Researcher: A histidine in a surface loop, with another two places along, marks this site on a bacterial Cu-Zn superoxide dismutase.

The target sequence is: MKYAVLGLIASVTATAALAATPTANLQINLKNSTGGSAGTVTLTEAPNGVLLRLEAKGLTPGWHGLHFHEKGDCSAAGFTSAGAHVHGKASVVHGLLNPNGNEAGDLPNLYVAADGTGTAELFSSYTSLSGAGARPALMDTDGSALVIHANPDDHKTQPIGGAGPRVACGVIPKG

The starting minibinder, 63 residues long, is: SLLRNKTPAQAEQNFDAIFEYLARQGPGVSDEDLRNAEEIYRLLPPAWQPAFRDLLDRIARKR

Predicted starting complex, target first:
């Protein structure tokens, strides 16, 4: 290492320390089907994925499927403007419990208590906020949405695990 | 099948599964599935039709 000591250190430190740090913590609002609040979600960039802290409200009791959707747009009726799931690959198989599962938008279910609230921490190992680790960026050119469904995701059945209609939607803004 | 012989209520209830199925098939969607998707389109609530039309148009451009 003849004159490379400063050069090697500078390239590593400049990437980690001096680069514009992406938003490490992002709070978004959930909208219900009537346009009211369904709570909040905090997304945190992690070294190997995205951590979600959900504080949902006003939902029907029981298990709810939820997924990242490809467009940061919760404005249309039925949240149709959010589009399809975030896929991450050209050929996609749904389900955290599917042996062939590879869908980047897949998440564990949220439990909603009898009072209509659901508090959880969930982790996505398939995504990033800004493209870290070559994982799909949720804060891309059209953003993403977090969508909560009416029914549980069985984590196997194609194409959406039986999760059913969309009941809440939160915008993850473009980067 | 997922796209065949739906009532308006069934088209609405199954919208998300239908939408995701078509989005995944993309250019690989069969001609029969596209014909059935056009029937689904007509059965959907008017407010849901723009997103579904946009999806079908994207598929058609890539086939």
């Amino acid at each position: 290492m003849k004159y490379a000591v400063l050069g090697l250190i500078a390239s590593v430190t400049a990437t980690a320390a001096l680069a514009a740090t992406p938003t490490a913590n992002l709070q978004i609002n959930l909208k219900n089907s009537t346009g009211g609040s369904a709570g909040t979600v905090t997304l945190t960039e992690a070294p190997n994925g995205v951590l979600l802290r959900l504080e949902a409200k006003g939902l029907t009791p029981g298990w709810h499927g939820l997924h990242f959707h490809e467009k940061g747009d919760c404005s249309a009726a039925g949240f149709t403007s959010a589009g399809a799931h975030v896929h991450g690959k050209a050929s996609v198989v749904h389900g955290l419990l599917n042996p062939n599962g590879n869908e980047a938008g897949d998440l564990p279910n949220l439990y909603v208590a009898a009072d209509g609230t659901g508090t959880a921490e969930l982790f996505s190992s398939y995504t990033s906020l800004s493209g870290a680790g070559a994982r799909p960026a949720l804060m891309d050119t059209d953003g993403s949405a977090l969508v909560i469904h009416a029914n549980p995701d069985d984590h196997k059945t194609q194409p959406i695990g039986g999760a059913g209609p969309r009941v809440a939607c939160g915008v993850i803004p473009k980067g | 099948s997922l796209l065949r012989n739906k009532t308006p209520a069934q088209a609405e209830q199954n919208f998300d599964a239908i939408f995701e199925y078509l989005a995944r098939q993309g250019p690989g969607v069969s001609d029969e599935d596209l014909r059935n998707a056009e029937e689904i389109y007509r059965l959907l609530p008017p407010a849901w039709q723009p997103a579904f039309r946009d999806l079908l148009d994207r598929i058609a451009r890539k086939r």

How do they meet?

Modeller: Every structure and outcome here is predicted, and none is measured. On the binder's first helix, Glu20 hydrogen-bonds to the backbone of that histidine, target His85, and to His87. Binder Asp16 pairs with target Arg166. On the third helix, Trp48 lies against target Ala77, Gly78 and Thr80, while Asp54 and Arg58 pair with target Lys71 and Glu70.

Researcher: What happens with Ala23→Gly and Ala47→Gly?

Modeller: The calculation disfavors this mutant. Binder Ala23 grazes target Ala84 and His87, which glycine no longer does, while position 47 still brushes Ala77 and Thr80. The binder's Arg58 also loses its salt bridge to Glu70. Glycine may loosen both helices. The starting design stays.

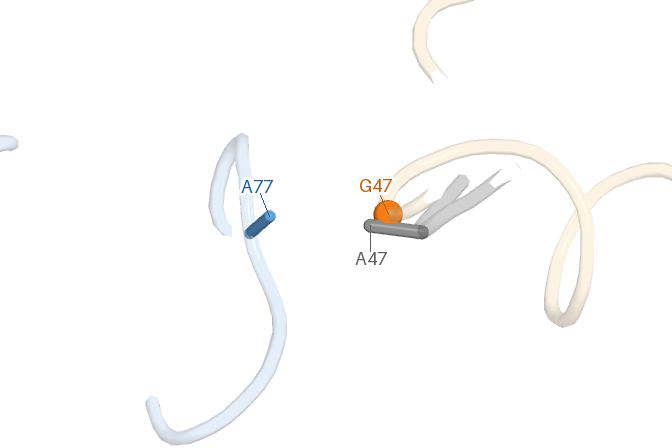
Ala47→Gly near target Ala77, with the old side chain gray, the new one orange and target residues blue. In every panel, a dashed line is a polar contact in that particular model; the description keeps to bonds found in a majority of the models.

Researcher: How about Glu20→Ser, Arg24→Trp and Ala51→Gln?

Modeller: They are strongly disfavored, and the binder cannot be placed reliably. Serine is probably too short for Glu20's hydrogen bonds. Tryptophan replaces an arginine that bonds to target Gln158, and glutamine adds bulk where Ala51 meets target Thr80. Any of these could contribute.

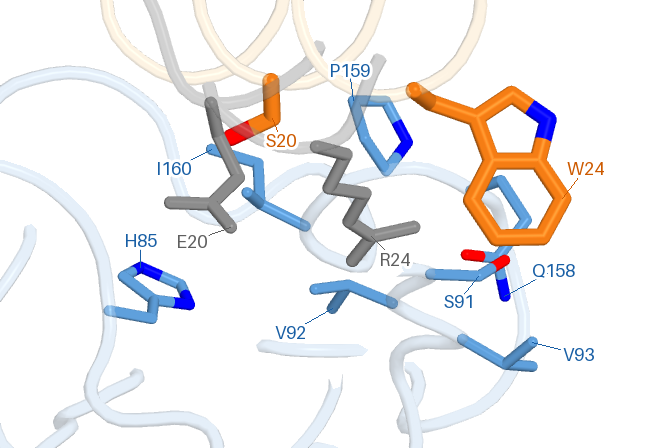
Arg24→Trp and Glu20→Ser beside target His85, Val92, Gln158 and Pro159.

Researcher: And Ala17→Val with Arg24→Gln?

Modeller: This pair is strongly favored by the calculation and becomes the best design so far. Valine touches target Pro159 and Ile160, as alanine does. Gln24 keeps arginine's contact with Pro159 but gives up Val92 and the Gln158 bond, and binder Asp16 gains Gly164. A shorter, neutral residue may sit more easily at 24, but the contacts don't explain so large a gain, and neither mutation is isolated.

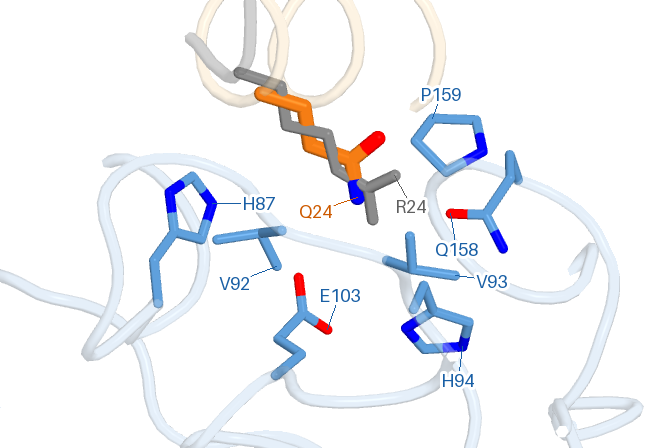
Arg24→Gln among target Val92, Glu103, Gln158 and Pro159.

Researcher: From there, what do Phe19→Met and Glu20→Asn do?

Modeller: The calculation disfavors them heavily and finds no dependable arrangement. Binder Phe19 lays its ring against target Gly83 and Ala84, a surface that flexible methionine may cover less well. Asparagine is shorter than glutamate and uncharged, so it may miss the histidines.

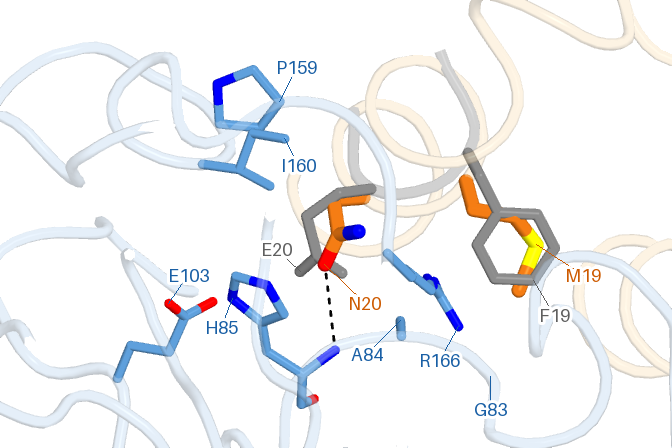
Glu20→Asn and Phe19→Met near target Gly83, Ala84 and His85.

Researcher: What about Glu20→Val with Arg58→Tyr?

Modeller: That mutant is also sharply disfavored, with its position on the target uncertain. Valine's side chain cannot hydrogen-bond to His85 or His87, and tyrosine cannot form a salt bridge with Glu70. Polar links on both contacting helices are removed at once.

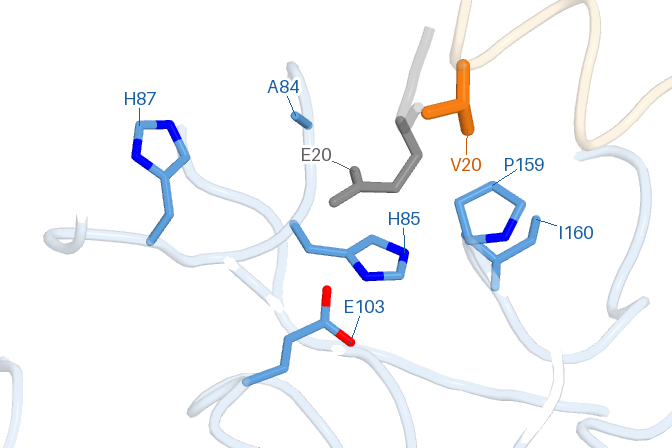
Glu20→Val beside target His85, His87, Pro159 and Ile160.

Researcher: How do Ala23→Leu and Gln24→Glu fare?

Modeller: They are disfavored by a wide margin, and no credible complex emerges. Leucine may crowd target Ala84 and His87, which alanine only skims. Glutamate has nearly the shape of the glutamine that rests on Pro159, but brings a negative charge near target Glu103, so repulsion is plausible.

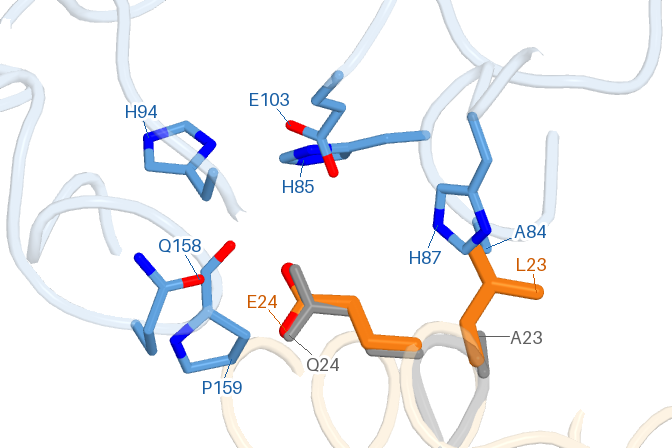
Gln24→Glu and Ala23→Leu, overlaid on the earlier design's pose, near target Ala84, His87, Glu103 and Pro159.

Researcher: Suppose the third helix takes Ala47→Ser, Asp54→Asn and Arg58→Tyr.

Modeller: The calculation strongly disfavors that, leaving the placement unresolved. Binder Ala47 has only a glancing contact, but neutralizing Asp54 and Arg58 removes the charge pairing with target Lys71 and Glu70. Glu20 is unchanged, which suggests the first helix is not enough by itself.

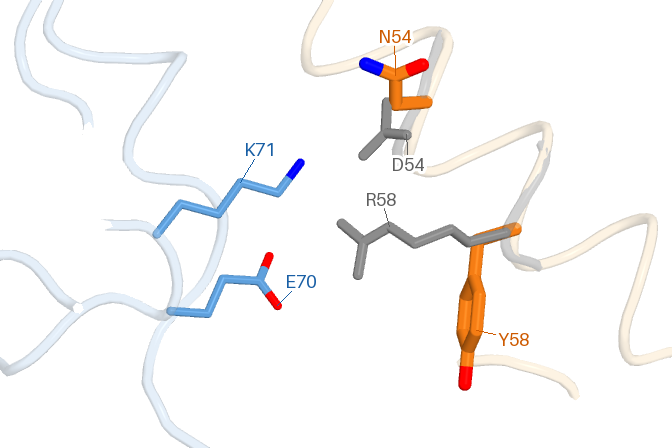
Asp54→Asn and Arg58→Tyr, overlaid on the earlier design's pose, opposite target Glu70 and Lys71.

Researcher: What comes of Glu20→Asp, Ala23→Asp and Ala47→Pro?

Modeller: This mutant is heavily disfavored and has no trustworthy binding geometry. Asp20 keeps the charge but is one carbon shorter, perhaps too short for the histidines. Asp23 adds another acid close by, and proline restricts the backbone at 47. The effect of length cannot be separated from the rest.

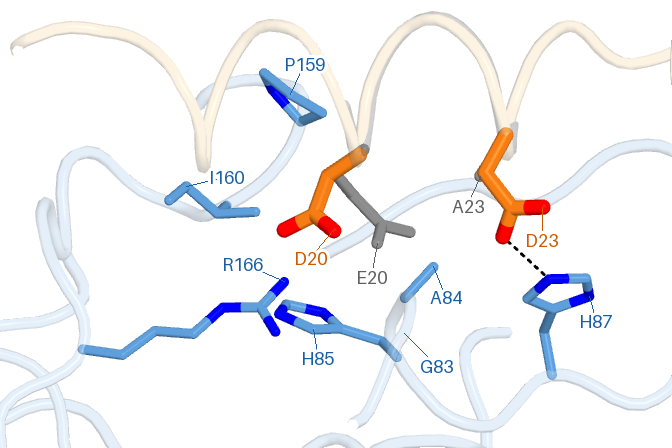
Glu20→Asp and Ala23→Asp near target Ala84, His85 and His87.

Researcher: And Tyr21→Glu, Gln24→Pro and Arg58→Asp?

Modeller: Again the calculation is strongly unfavorable, and it cannot seat the binder with confidence. Tyr21 and Gln24 both touch target Pro159, the former only lightly. Proline may distort their helix, while Asp58 would face target Glu70 with a like charge in place of an opposite one.

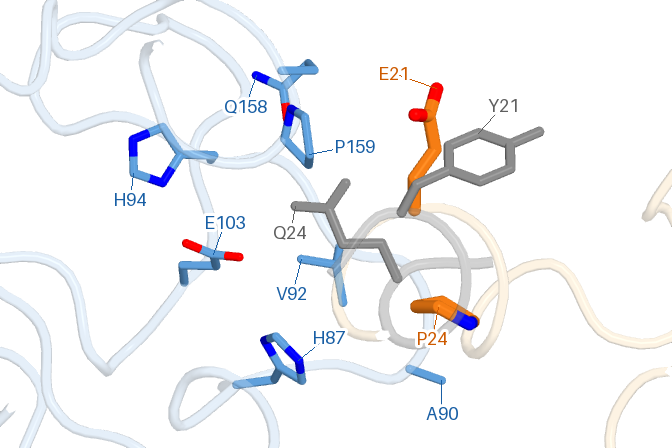
Gln24→Pro and Tyr21→Glu near target Val92, Gln158 and Pro159.

Researcher: What is the result of Val17→Asp, Glu20→Met and Tyr21→His?

Modeller: It is strongly disfavored, though the complex remains interpretable. Met20 lies against target Ala84, His85, Pro159 and Ile160 but loses the histidine hydrogen bonds. Asp17 keeps Pro159 and loses Ile160. His21 settles against Pro159, and binder Gln24 bonds to that proline's backbone, without making up the difference. Filling the space at 20 may not be enough, although a charge beside the nonpolar Pro159 and Ile160 could also be costly.

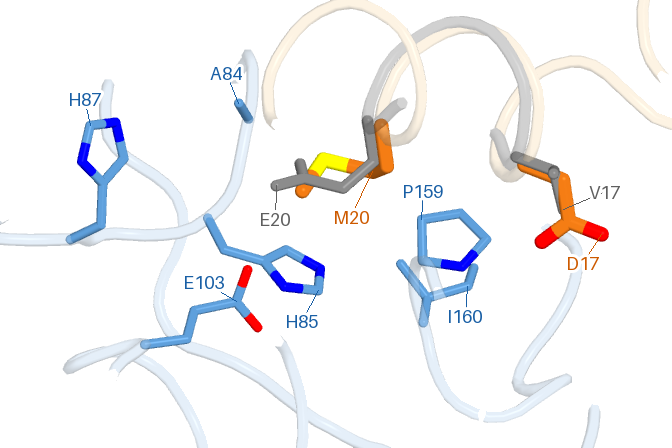
Glu20→Met and Val17→Asp beside target His85, His87, Pro159 and Ile160.

Researcher: How about Val17→Ala, Asn36→Leu and Trp48→Phe?

Modeller: The calculation favors this mutant, making it the best design so far. Ala17 retains target Pro159 and Ile160, so valine's extra bulk seems unnecessary. Phe48 covers Ala77, Gly78 and Thr80 as tryptophan does, despite losing a hydrogen bond to the Ala77 backbone. Position 36, on the second helix, makes no lasting target contact with either residue, so leucine might act through the binder's own fold. Binder Asp16 gains Pro165, and Tyr21 sits more firmly on Pro159. No single mutation can take the credit.

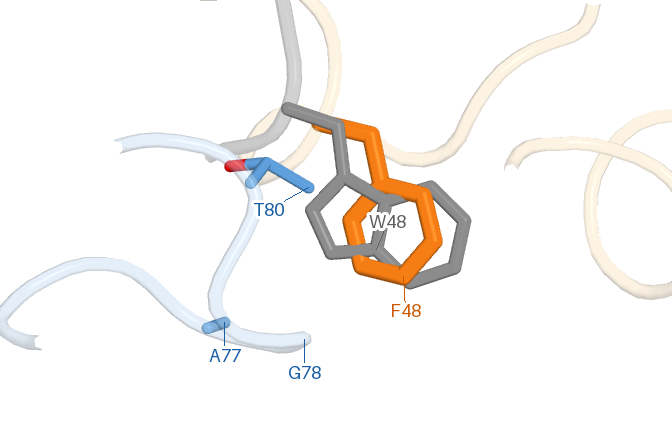
Trp48→Phe against target Ala77, Gly78 and Thr80.

Researcher: On that design, what do Ala17→Leu and Glu20→Asn do?

Modeller: They are sharply disfavored, with no reliable fit. Leucine may be too large where alanine and valine fit against target Pro159 and Ile160. Asn20 now appears in two strongly disfavored mutants with different partners, which adds to the suspicion that it cannot replace glutamate.

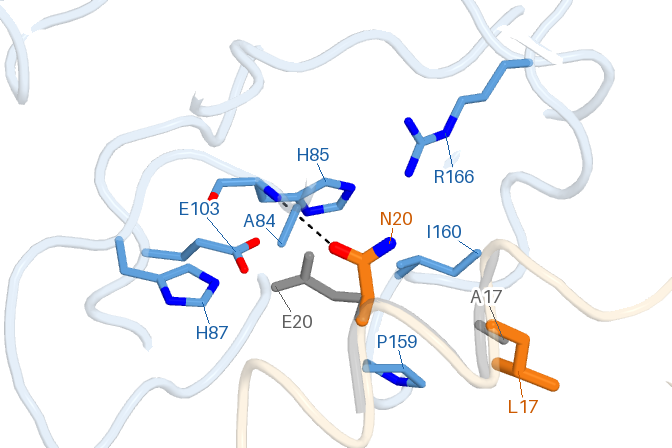
Glu20→Asn and Ala17→Leu near target His85, Pro159 and Ile160.

Researcher: What about Glu20→Gln, Gln24→Tyr and Phe48→Asp?

Modeller: By the calculation, these are heavily disfavored, and the docking is uncertain. Gln20 keeps the length but lacks the charge. In the best design so far, binder Gln24 touches target Val92 and hydrogen-bonds to Glu103, an arrangement tyrosine may not reproduce. Asp48 puts a small acid where a ring covers the Ala77 patch.

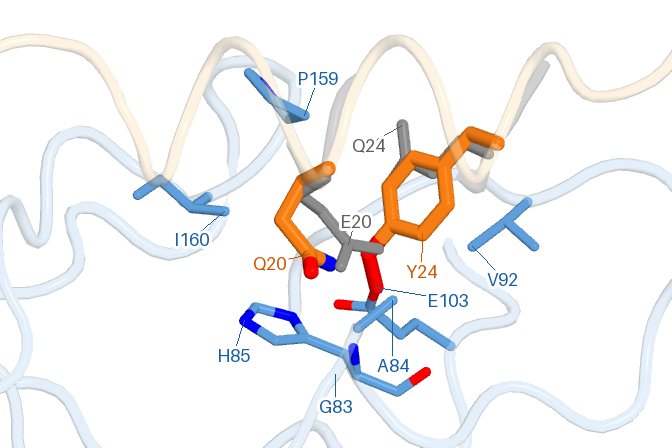
Glu20→Gln and Gln24→Tyr near target His85, Val92 and Glu103.

Researcher: And Glu20→Tyr, Tyr21→Trp and Phe48→Asn?

Modeller: That mutant is strongly disfavored too, and no convincing complex forms in the prediction. Larger rings at 20 and 21 may crowd target His85 and Pro159. Asparagine, meanwhile, offers little nonpolar surface to replace Phe48.

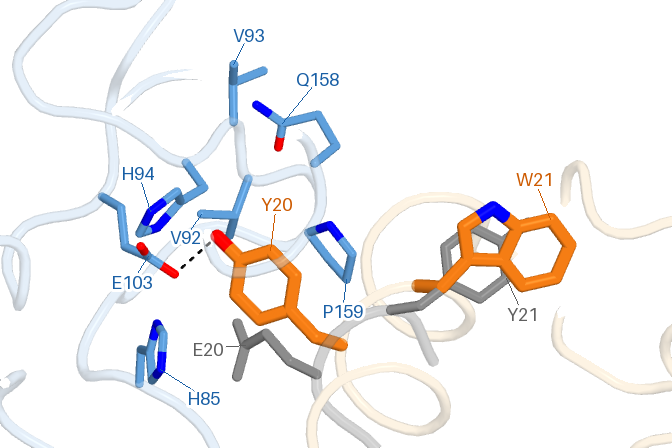
Glu20→Tyr and Tyr21→Trp beside target His85, Gln158 and Pro159.

Researcher: How do Tyr21→Arg, Phe48→Leu and Arg58→Met compare?

Modeller: The calculation disfavors them by a large margin. Arg21 still rests on target Pro159, and binder Gln24 picks up His87. But Leu48 loses Gly78 and merely brushes Ala77 and Thr80, while Met58 loses the Glu70 salt bridge and has no stable partner. The third helix's reduced contact is the likeliest cause, and it hints that 48 needs a ring as well as hydrophobicity.

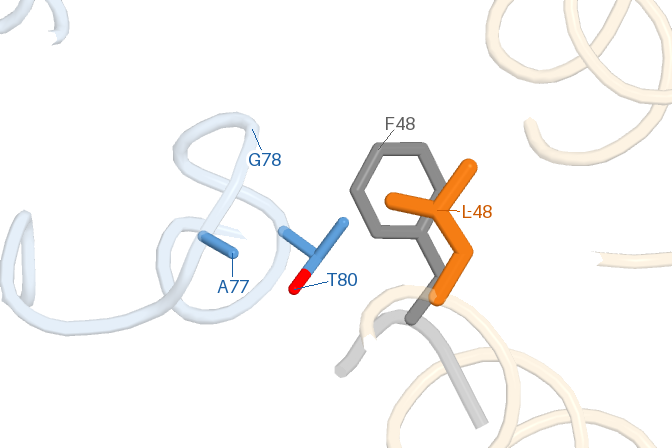
Phe48→Leu near target Ala77, Gly78 and Thr80.

Researcher: What happens with Asp16→Glu and Phe19→Met?

Modeller: The pair is strongly disfavored. Glu16 keeps the salt bridge to target Arg166 and the contacts with Gly164 and Pro165. Met19 holds Gly83 but loses Ala84, and binder Phe48 slips off Ala77 and Gly78. Either the longer acid or the missing ring may shift the binder, so these mutations are not kept.

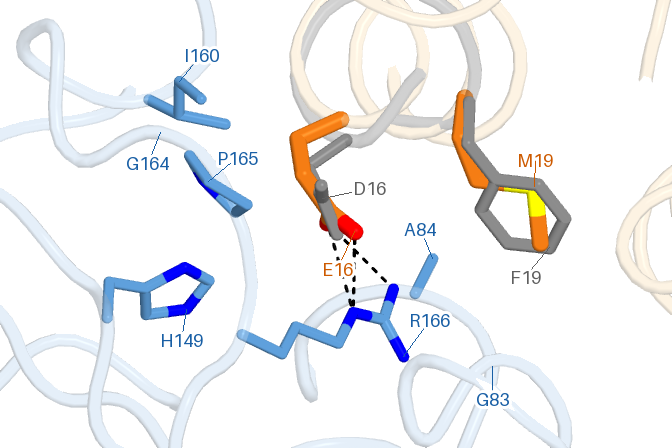
Asp16→Glu and Phe19→Met near target Gly83, Ala84, Gly164 and Arg166.

Researcher: Which design comes out best overall?

Modeller: The one carrying Arg24→Gln, Asn36→Leu and Trp48→Phe, with position 17 back at alanine. The calculation strongly favors it over the start, and its predicted interface is confident.

Its sequence is: SLLRNKTPAQAEQNFDAIFEYLAQQGPGVSDEDLRLAEEIYRLLPPAFQPAFRDLLDRIARKR

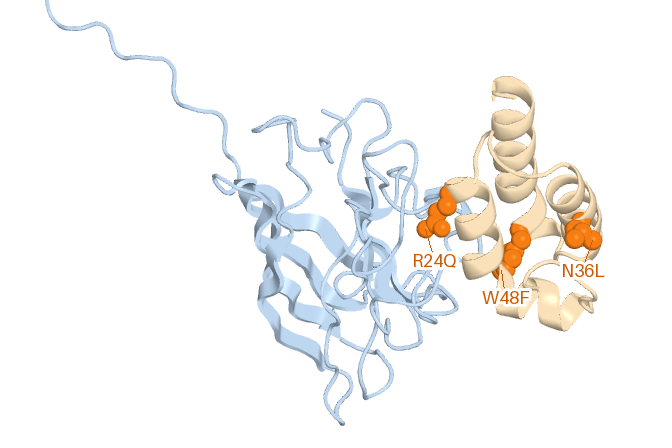
The final complex, with the target pale blue, the binder pale orange and the side chains that differ from the start as orange spheres.

Researcher: So what does this target want from a binder?

Modeller: The predictions favor a glutamate at binder position 20 that reaches target His85 and His87, even with Glu103 nearby. Every mutant replacing it is strongly disfavored, though each carries other mutations too. On the same helix, they favor Asp16 against Arg166, a small nonpolar residue at 17 and Tyr21 against Pro159, Phe19 over Gly83 and Ala84, alanine at 23, and neutral Gln24 near Val92 and Glu103.

On the third helix, they favor an aromatic ring at 48 over target Ala77, Gly78 and Thr80, with binder Phe15 and Ala51 also meeting Thr80, and Arg58 paired with Glu70. With the same caution about combined mutations, they argue against glycine or proline in the contacting helices, acids at 17, 23 or 24, bulky residues at 17 or 23, losing the rings at 19 and 48, and removing the positive charge at 58.